Target: Outer membrane insertion C-signal, from Bacteroidota.

Target sequence: MKRVFIAAFLLLTMNSLQAQISPRVFGLRLSGNGSVSGAEISMQQELGMRSRMELDAGYRGNENVKRIYTTGMYHWYRNIHGGLYWFAGPGGSIGMYNDYKKGYYFNVALGTQIGVEYNLSELSVPLLLSFDVRGLYDFMGDDPGMGWGYALGIRYTLDW

Starting minibinder sequence: NPPPGAHHVSPADYRRLGELGVELYRLIAEYLDADDDDEDAVEAELMRVYDQFMTLRDYIAAAQ

Co-folded model of the target and the binder:
């Protein structure tokens, strides 16, 4: 418990934007692709009227391997109706795989994300619920190619 | 040889920041995997490198 919180805090703070951008939205993103699953602490900061930055720090793995990674996504987002929005944008991910037989190796991925979210502020609830799909191309792994995943998110909005 | 009256960030500063960042990712992975007996030692090294990274990052940010 304690180590996970410390690790998440360090990852988020070391990767945050240097500008005085305070996150206005934070929460959890639970991801998977059928073989591995992961959980991320997620932050978002609006950058303009229709754009935002998302920063996720998390852990993904299974019984045999552990991986940590940070993902940054730039979103264009637009209202569909009421509290329902869709978003899409480019981004990248940095990961460290800790396999003592092979040693540590560093991975970089780039790709895109698309998703939908519902802002519950119409109901006076400061939560965002989301579903997204990411496609990231791994540049430095043994199996270069497009990795796909989906995620569910629940995030709290700090500044209504 | 830097220009007078200006903070100057060199390519070496950016390279050092990247090196510290990669080291931090490795140390965080070790920290999560550490046995309870090793936890304090790994945490101490992790926080030391974290401080170096954040100091350099702040230096670079202030120069921009």
């Amino acid at each position: 418990m304690k180590r996970v919180f410390i690790a998440a805090f360090l990852l988020l703070t070391m990767n945050s934007l240097q500008a005085q951008i305070s996150p206005r939205v934070f929460g959890l993103r639970l991801s998977g692709n059928g073989s591995v699953s992961g959980a991320e602490i997620s932050m978002q900061q609006e950058l303009g009227m229709r754009s935002r930055m998302e920063l996720d720090a998390g852990y993904r793995g299974n019984e045999n391997v552990k991986r940590i990674y940070t993902t940054g996504m730039y979103h264009w987002y637009r209202n569909i109706h009421g509290g329902l929005y869709w978003f899409a944008g480019p981004g990248g991910s940095i990961g460290m795989y800790n396999d003592y037989k092979k040693g540590y190796y560093f991975n970089v991925a780039l790709g895109t994300q698309i998703g939908v979210e519902y802002n519950l502020s119409e109901l006076s609830v400061p939560l965002l619920l989301s579903f997204d799909v990411r496609g990231l191309y791994d540049f430095m792994g043994d199996d270069p190619g497009m990795g796909w995943g989906y995620a569910l998110g629940i995030r709290y909005t700090l500044d209504w | 040889n830097p220009p007078p009256g200006a903070h100057h960030v060199s390519p070496a500063d950016y390279r050092r920041l990247g090196e510290l960042g990669v080291e931090l990712y490795r140390l965080i992975a070790e920290y999560l995997d550490a046995d309870d007996d090793d936890e304090d030692a790994v945490e101490a090294e992790l926080m030391r490198v974290y401080d170096q990274f954040m100091t350099l990052r702040d230096y670079i940010a202030a120069a921009q």

Every structure and binding outcome here was computed rather than measured.

## Round 1

For G21Y+Y31W, predicted binding to the target was much higher. In the binder's first helix, G21 had only grazed target M14, whereas Y21 packed against target M14, N15 and I94 and hydrogen-bonded to N15. W31 kept the tyrosine's contacts with target R3 and I6, including a backbone hydrogen bond to R3, and also reached A7. Binder D36 lost its salt bridge to target R3. The added aromatic surface probably outweighed that loss, though neither substitution was tested alone. This variant became the template for further changes.

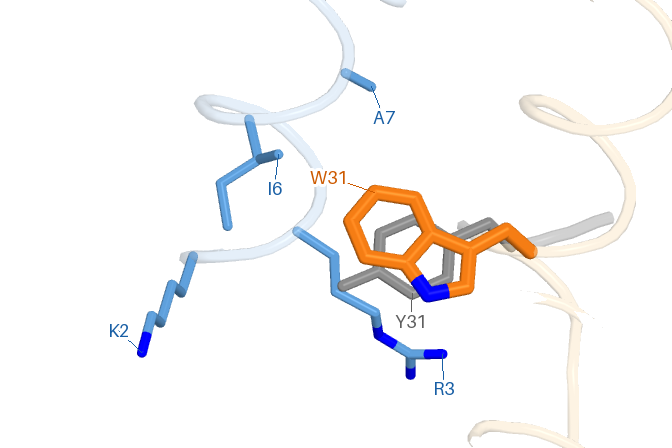
Y31W beside target K2, R3, I6 and A7, with the old side chain gray, the new one orange and target residues blue. In every panel, a dashed line is a polar contact in that particular model; only those that persist from model to model count as bonds in the text.

## Round 2

A29T+E39R left the design a weaker predicted binder than the template. A29 had touched target I68, M96 and Y104, but the branched, polar threonine kept only Y104. In the second helix, E39R replaced a salt bridge to target R3 with a like charge nearby. Lost packing, repulsion or both may have been responsible, and the pair was dropped.

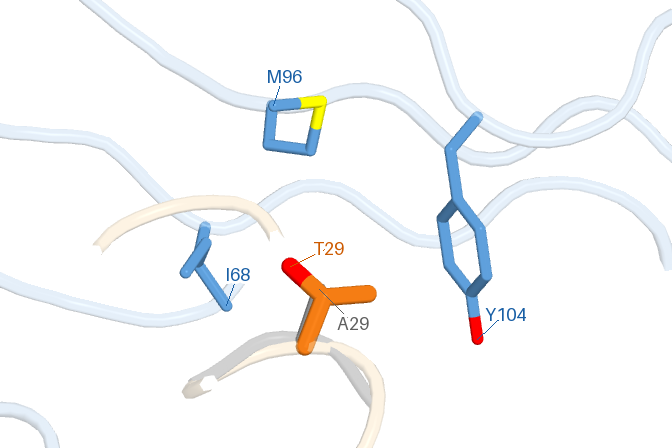
A29T with target I68, M96 and Y104.

## Round 3

A34E+Y50P was evaluated next and was predicted to bind far more weakly than the template. Loop residue A34 had made little contact with target R3, while Y50 had packed against target L10 and M14 and hydrogen-bonded to T13. The variant could not be placed reliably on the target. Proline lacks both the aromatic ring and a backbone hydrogen-bond donor, so it may also have distorted the second helix.

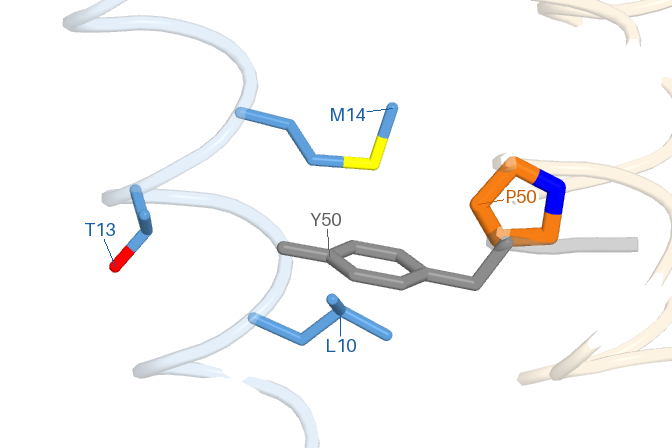
Y50P with target L10, T13 and M14.

## Round 4

When E30Q+R57Y was introduced, the modelled complex was much weaker. In the template, E30 lay against target Y104, and R57, in the second helix, hydrogen-bonded to the backbone of target T13, M14 and S16. No dependable binding geometry emerged for the variant. One possible cause was that tyrosine cannot donate several hydrogen bonds as arginine can.

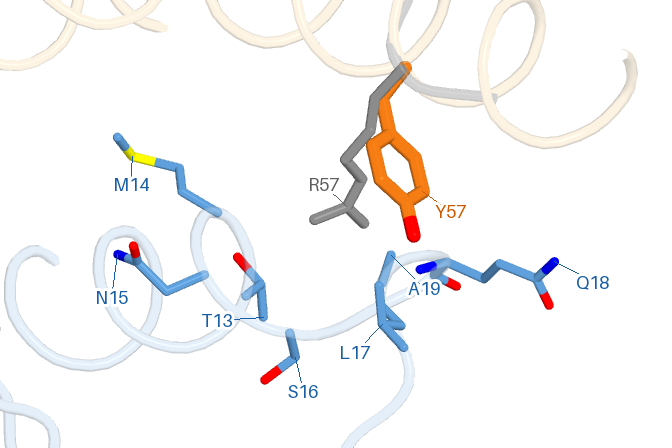
R57Y, overlaid on the template's pose, with target residues T13 through A19.

## Round 5

When Y25M+E39Y was applied, binding was expected to weaken sharply. M25 retained most of the tyrosine's packing, against target L11, I94, G95, M96 and F106, but lost M14 and the hydrogen bonds to N15 and T70. Y39 gave up the salt bridge and scarcely reached target R3. The Y25 hydroxyl had linked a target helix to a strand, making its removal a plausible cause, though not an isolated one.

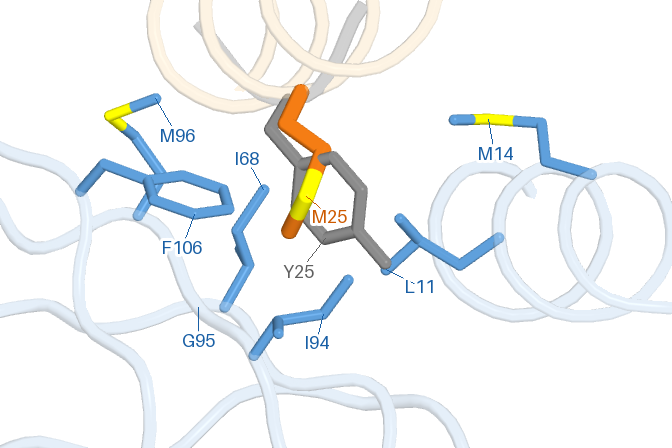
Y25M among target L11, M14, I68, I94, G95, M96 and F106.

## Round 6

The model suggested that Y21I+I28L left affinity far lower than before. I21 made no consistent contact, forfeiting the tyrosine's packing and its hydrogen bond to target N15. L28 kept target A7 and L11 but lost I68, and binder L24 and Y25 both lost target M14. Hydrophobic character alone appeared insufficient without the reach and shape of the template's residues.

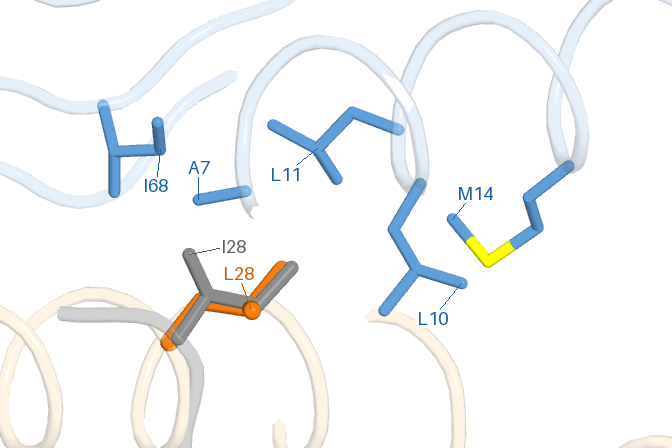
I28L with target A7, L10, L11, M14 and I68.

## Round 7

For E39L+F53L, computed binding was much lower. L39 still touched target R3, without a salt bridge, and L53 still touched target M14. However, binder Y21 and Y25 both lost M14, suggesting that these second-helix changes had disturbed the seating of the first helix.

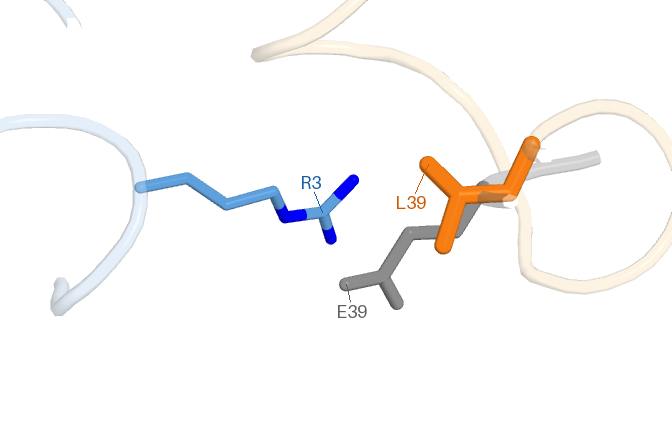
E39L beside target R3.

## Round 8

I28M+A29M made the design a stronger predicted binder. M28 added target L10 to the isoleucine's contacts with A7, L11 and I68. M29 kept the alanine's partners and extended to target K66 and R67, while binder Y25 gained target I68 and Y69. Long, flexible side chains seemed to fill the space along the target's helix and strands more completely. Both substitutions entered the template.

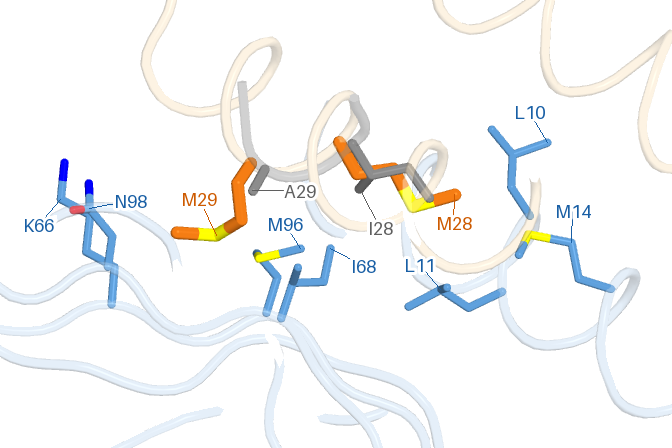
I28M and A29M with target L10, L11, M14, K66, I68, M96 and N98.

## Round 9

On evaluation, W31Q+F53M was predicted to bind far more weakly than the template. W31 had covered target R3, I6 and A7, and F53 had rested on target M14. The variant's position was too uncertain to assign contacts, but removing two aromatic rings may have deprived the target helix of support at both ends.

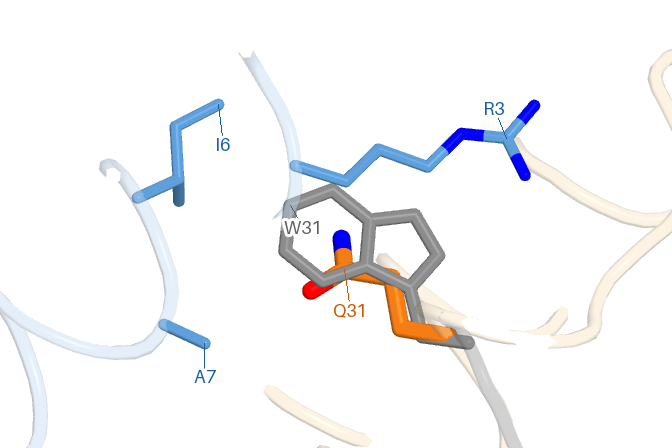
W31Q with target R3, I6 and A7.

## Round 10

With M29L+Y50Q introduced, the predicted complex was weaker. L29 kept all of the methionine's partners and added target Y59, Y97 and N98. Q50, by contrast, only brushed target L10 and lost both M14 and the hydrogen bond to T13. Binder R57 also lost its bonds to the target backbone. The contacts pointed toward position 50, although the paired change left this unproven.

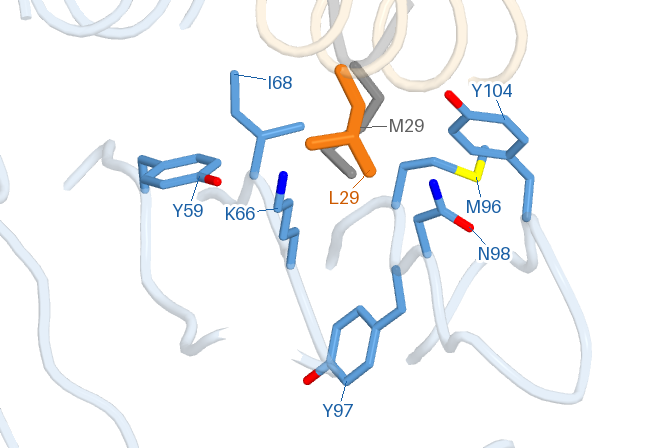
M29L with target Y59, K66, I68, M96, Y97, N98 and Y104.

## Round 11

Applying M47E+R57E was expected to weaken the association greatly. M47's marginal contact with target L10 disappeared. E57 touched target S16 but lacked the arginine's hydrogen bonds to the backbone of target T13 and M14. A carboxylate cannot donate to backbone carbonyls, which probably contributed.

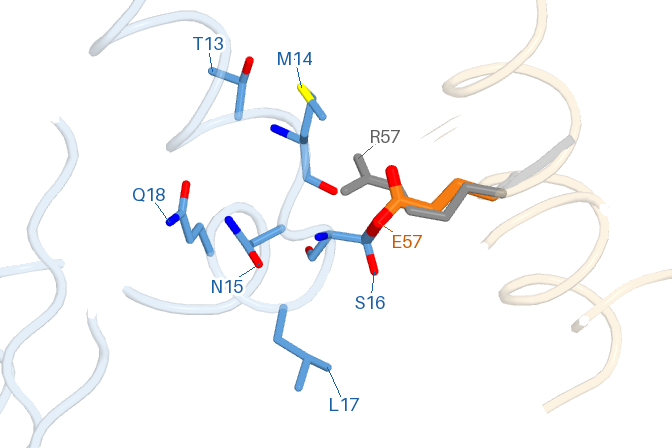
R57E with target residues T13 through Q18.

## Round 12

According to the model, M29H+W31Y lowered affinity. H29 preserved the methionine's contacts, added target N98 and hydrogen-bonded to the backbone of target M96. Y31 lost target A7, although the salt bridge from binder D36 to target R3 returned. Binder Y25 also lost target Y69 and I94. The polar gains apparently did not offset the lost packing.

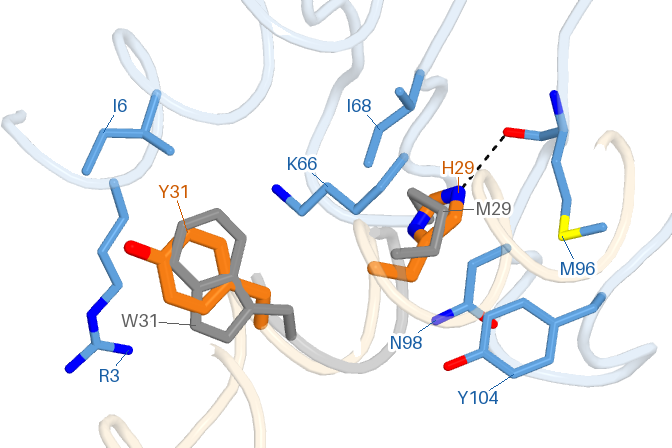
M29H and W31Y with target R3, I6, K66, I68, M96, N98 and Y104.

## Round 13

For L17M+L24K, predicted binding was far lower. In the binder's first helix, L17 had made no stable target contact, while L24 had packed against target M14. No reliable arrangement of the complex was found. Placing a charged lysine beside this hydrophobic patch was the likelier cause, though an effect of L17M could not be excluded.

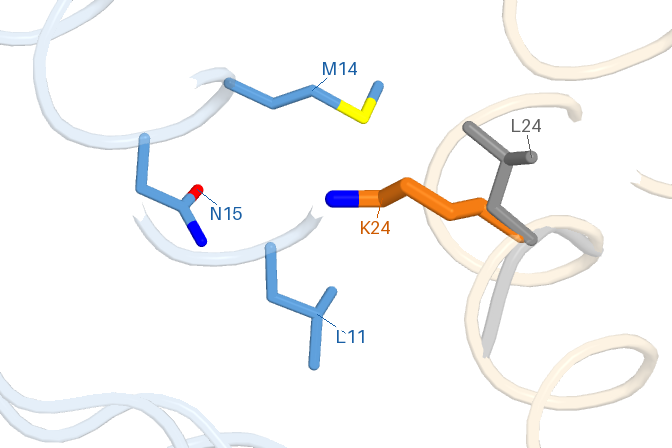
L24K with target L11, M14 and N15.

## Round 14

M28I+W31Y left a much weaker binder in the prediction. Both substitutions restored starting residues: I28 no longer reached target L10, and Y31 no longer reached target A7. Binder Y21, Y25 and R26 also lost contacts on the target strands. As in round 12, the salt bridge from binder D36 returned without rescuing the design, consistent with packing mattering more here.

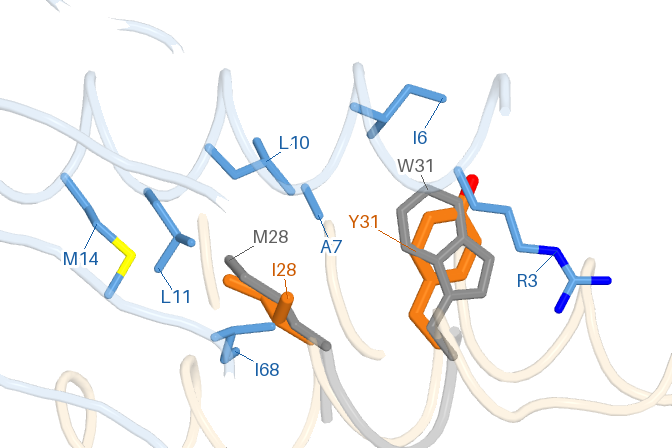
M28I and W31Y with target R3, I6, A7, L10, L11, M14 and I68.

## Round 15

L24A+E39V was evaluated and was predicted to bind more strongly than the template. A24 still touched target M14, and V39 touched target R3 without a salt bridge. Binder M54 newly packed against target T13 and M14, perhaps because the smaller side chains let the second helix settle closer. The salt bridge was dispensable in this setting, so its loss alone was unlikely to explain rounds 5 and 7. The pair was carried into the template.

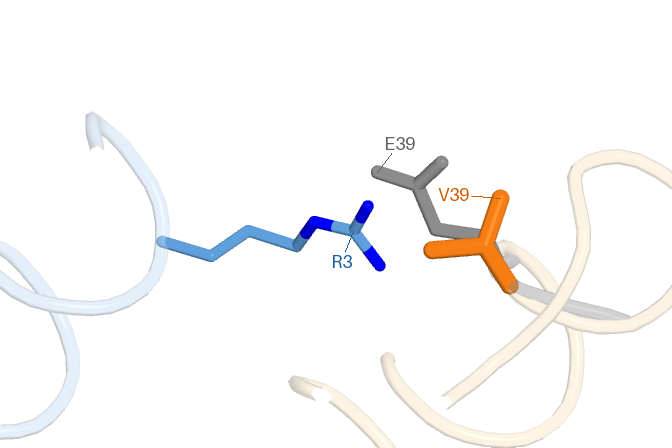
E39V beside target R3.

## Round 16

When Y21V+W31V was introduced, the computed complex was far weaker. Y21 had spanned target M14, N15, I94 and F106, and W31 had covered target R3, I6 and A7. The variant had no trustworthy placement, but valine was probably too short to replace either ring and could not supply the tyrosine's hydrogen bond.

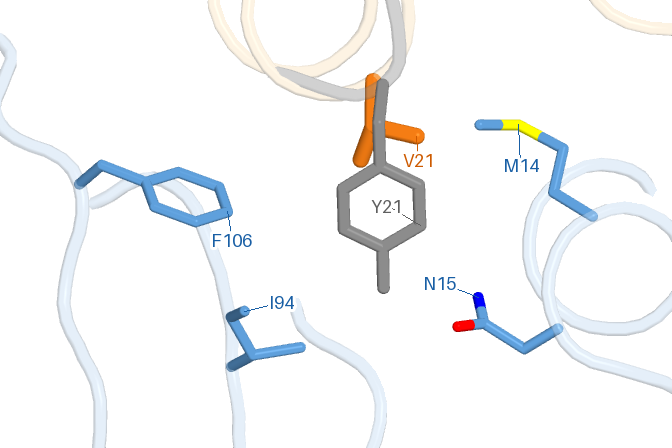
Y21V, overlaid on the template's pose, with target M14, N15, I94 and F106.

## Round 17

With E30F+F53Y applied, binding was expected to weaken. F30 lay against target Y104 as the glutamate had, and Y53 kept target M14 while adding a hydrogen bond to its backbone. Binder M29 also gained target Y97. These contacts did not explain the decline, and the template was retained.

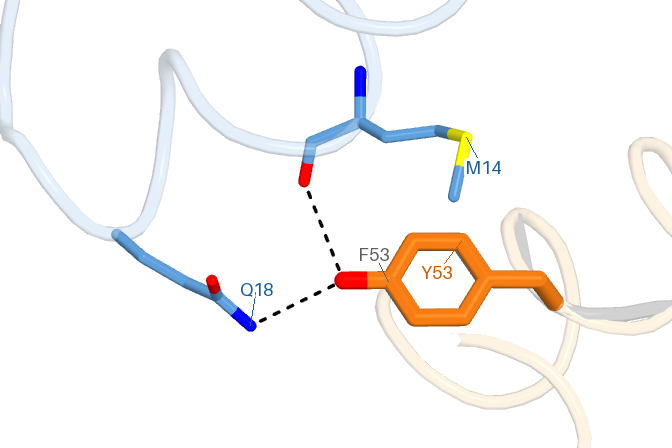
F53Y with target M14 and Q18.

## Final design and target preferences

The best design came from round 15 and carried G21Y+L24A+I28M+A29M+Y31W+E39V. Its interface was modelled with confidence, and its predicted binding was far stronger than that of the starting design.

Final sequence: NPPPGAHHVSPADYRRLGELYVEAYRLMMEWLDADDDDVDAVEAELMRVYDQFMTLRDYIAAAQ

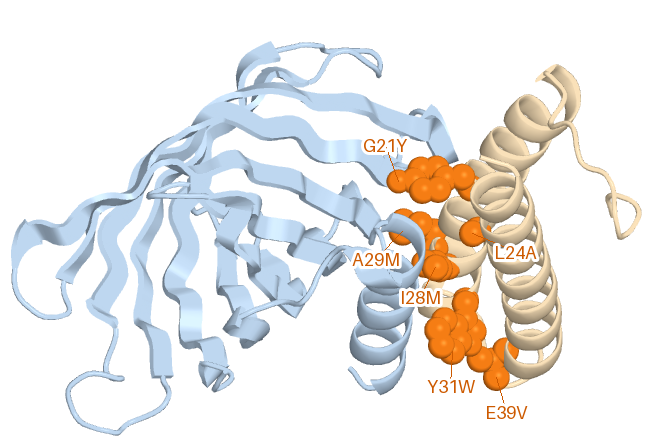
The final complex, with the target pale blue, the binder pale orange and side chains that differ from the start as orange spheres.

Because substitutions came in pairs, preferences at single positions remained inferences. The predictions favored a first helix that packed against both the target's helix and its strands. This meant tyrosines at 21 and 25 to combine packing with hydrogen bonds to target N15, flexible methionines at 28 and 29 around target I68, and tryptophan at 31 over target R3, I6 and A7. On the second helix, they favored Y50 and F53 against target M14, with R57 donating hydrogen bonds to the nearby target backbone. Small nonpolar residues suited positions 24 and 39 when introduced together.

The predictions disfavored variants that shrank the aromatic anchors, placed proline in the second helix, put positive charge at 24 or 39, or replaced R57 with tyrosine or glutamate. Broad, close packing generally appeared to serve this target better than an extra salt bridge or hydrogen bond.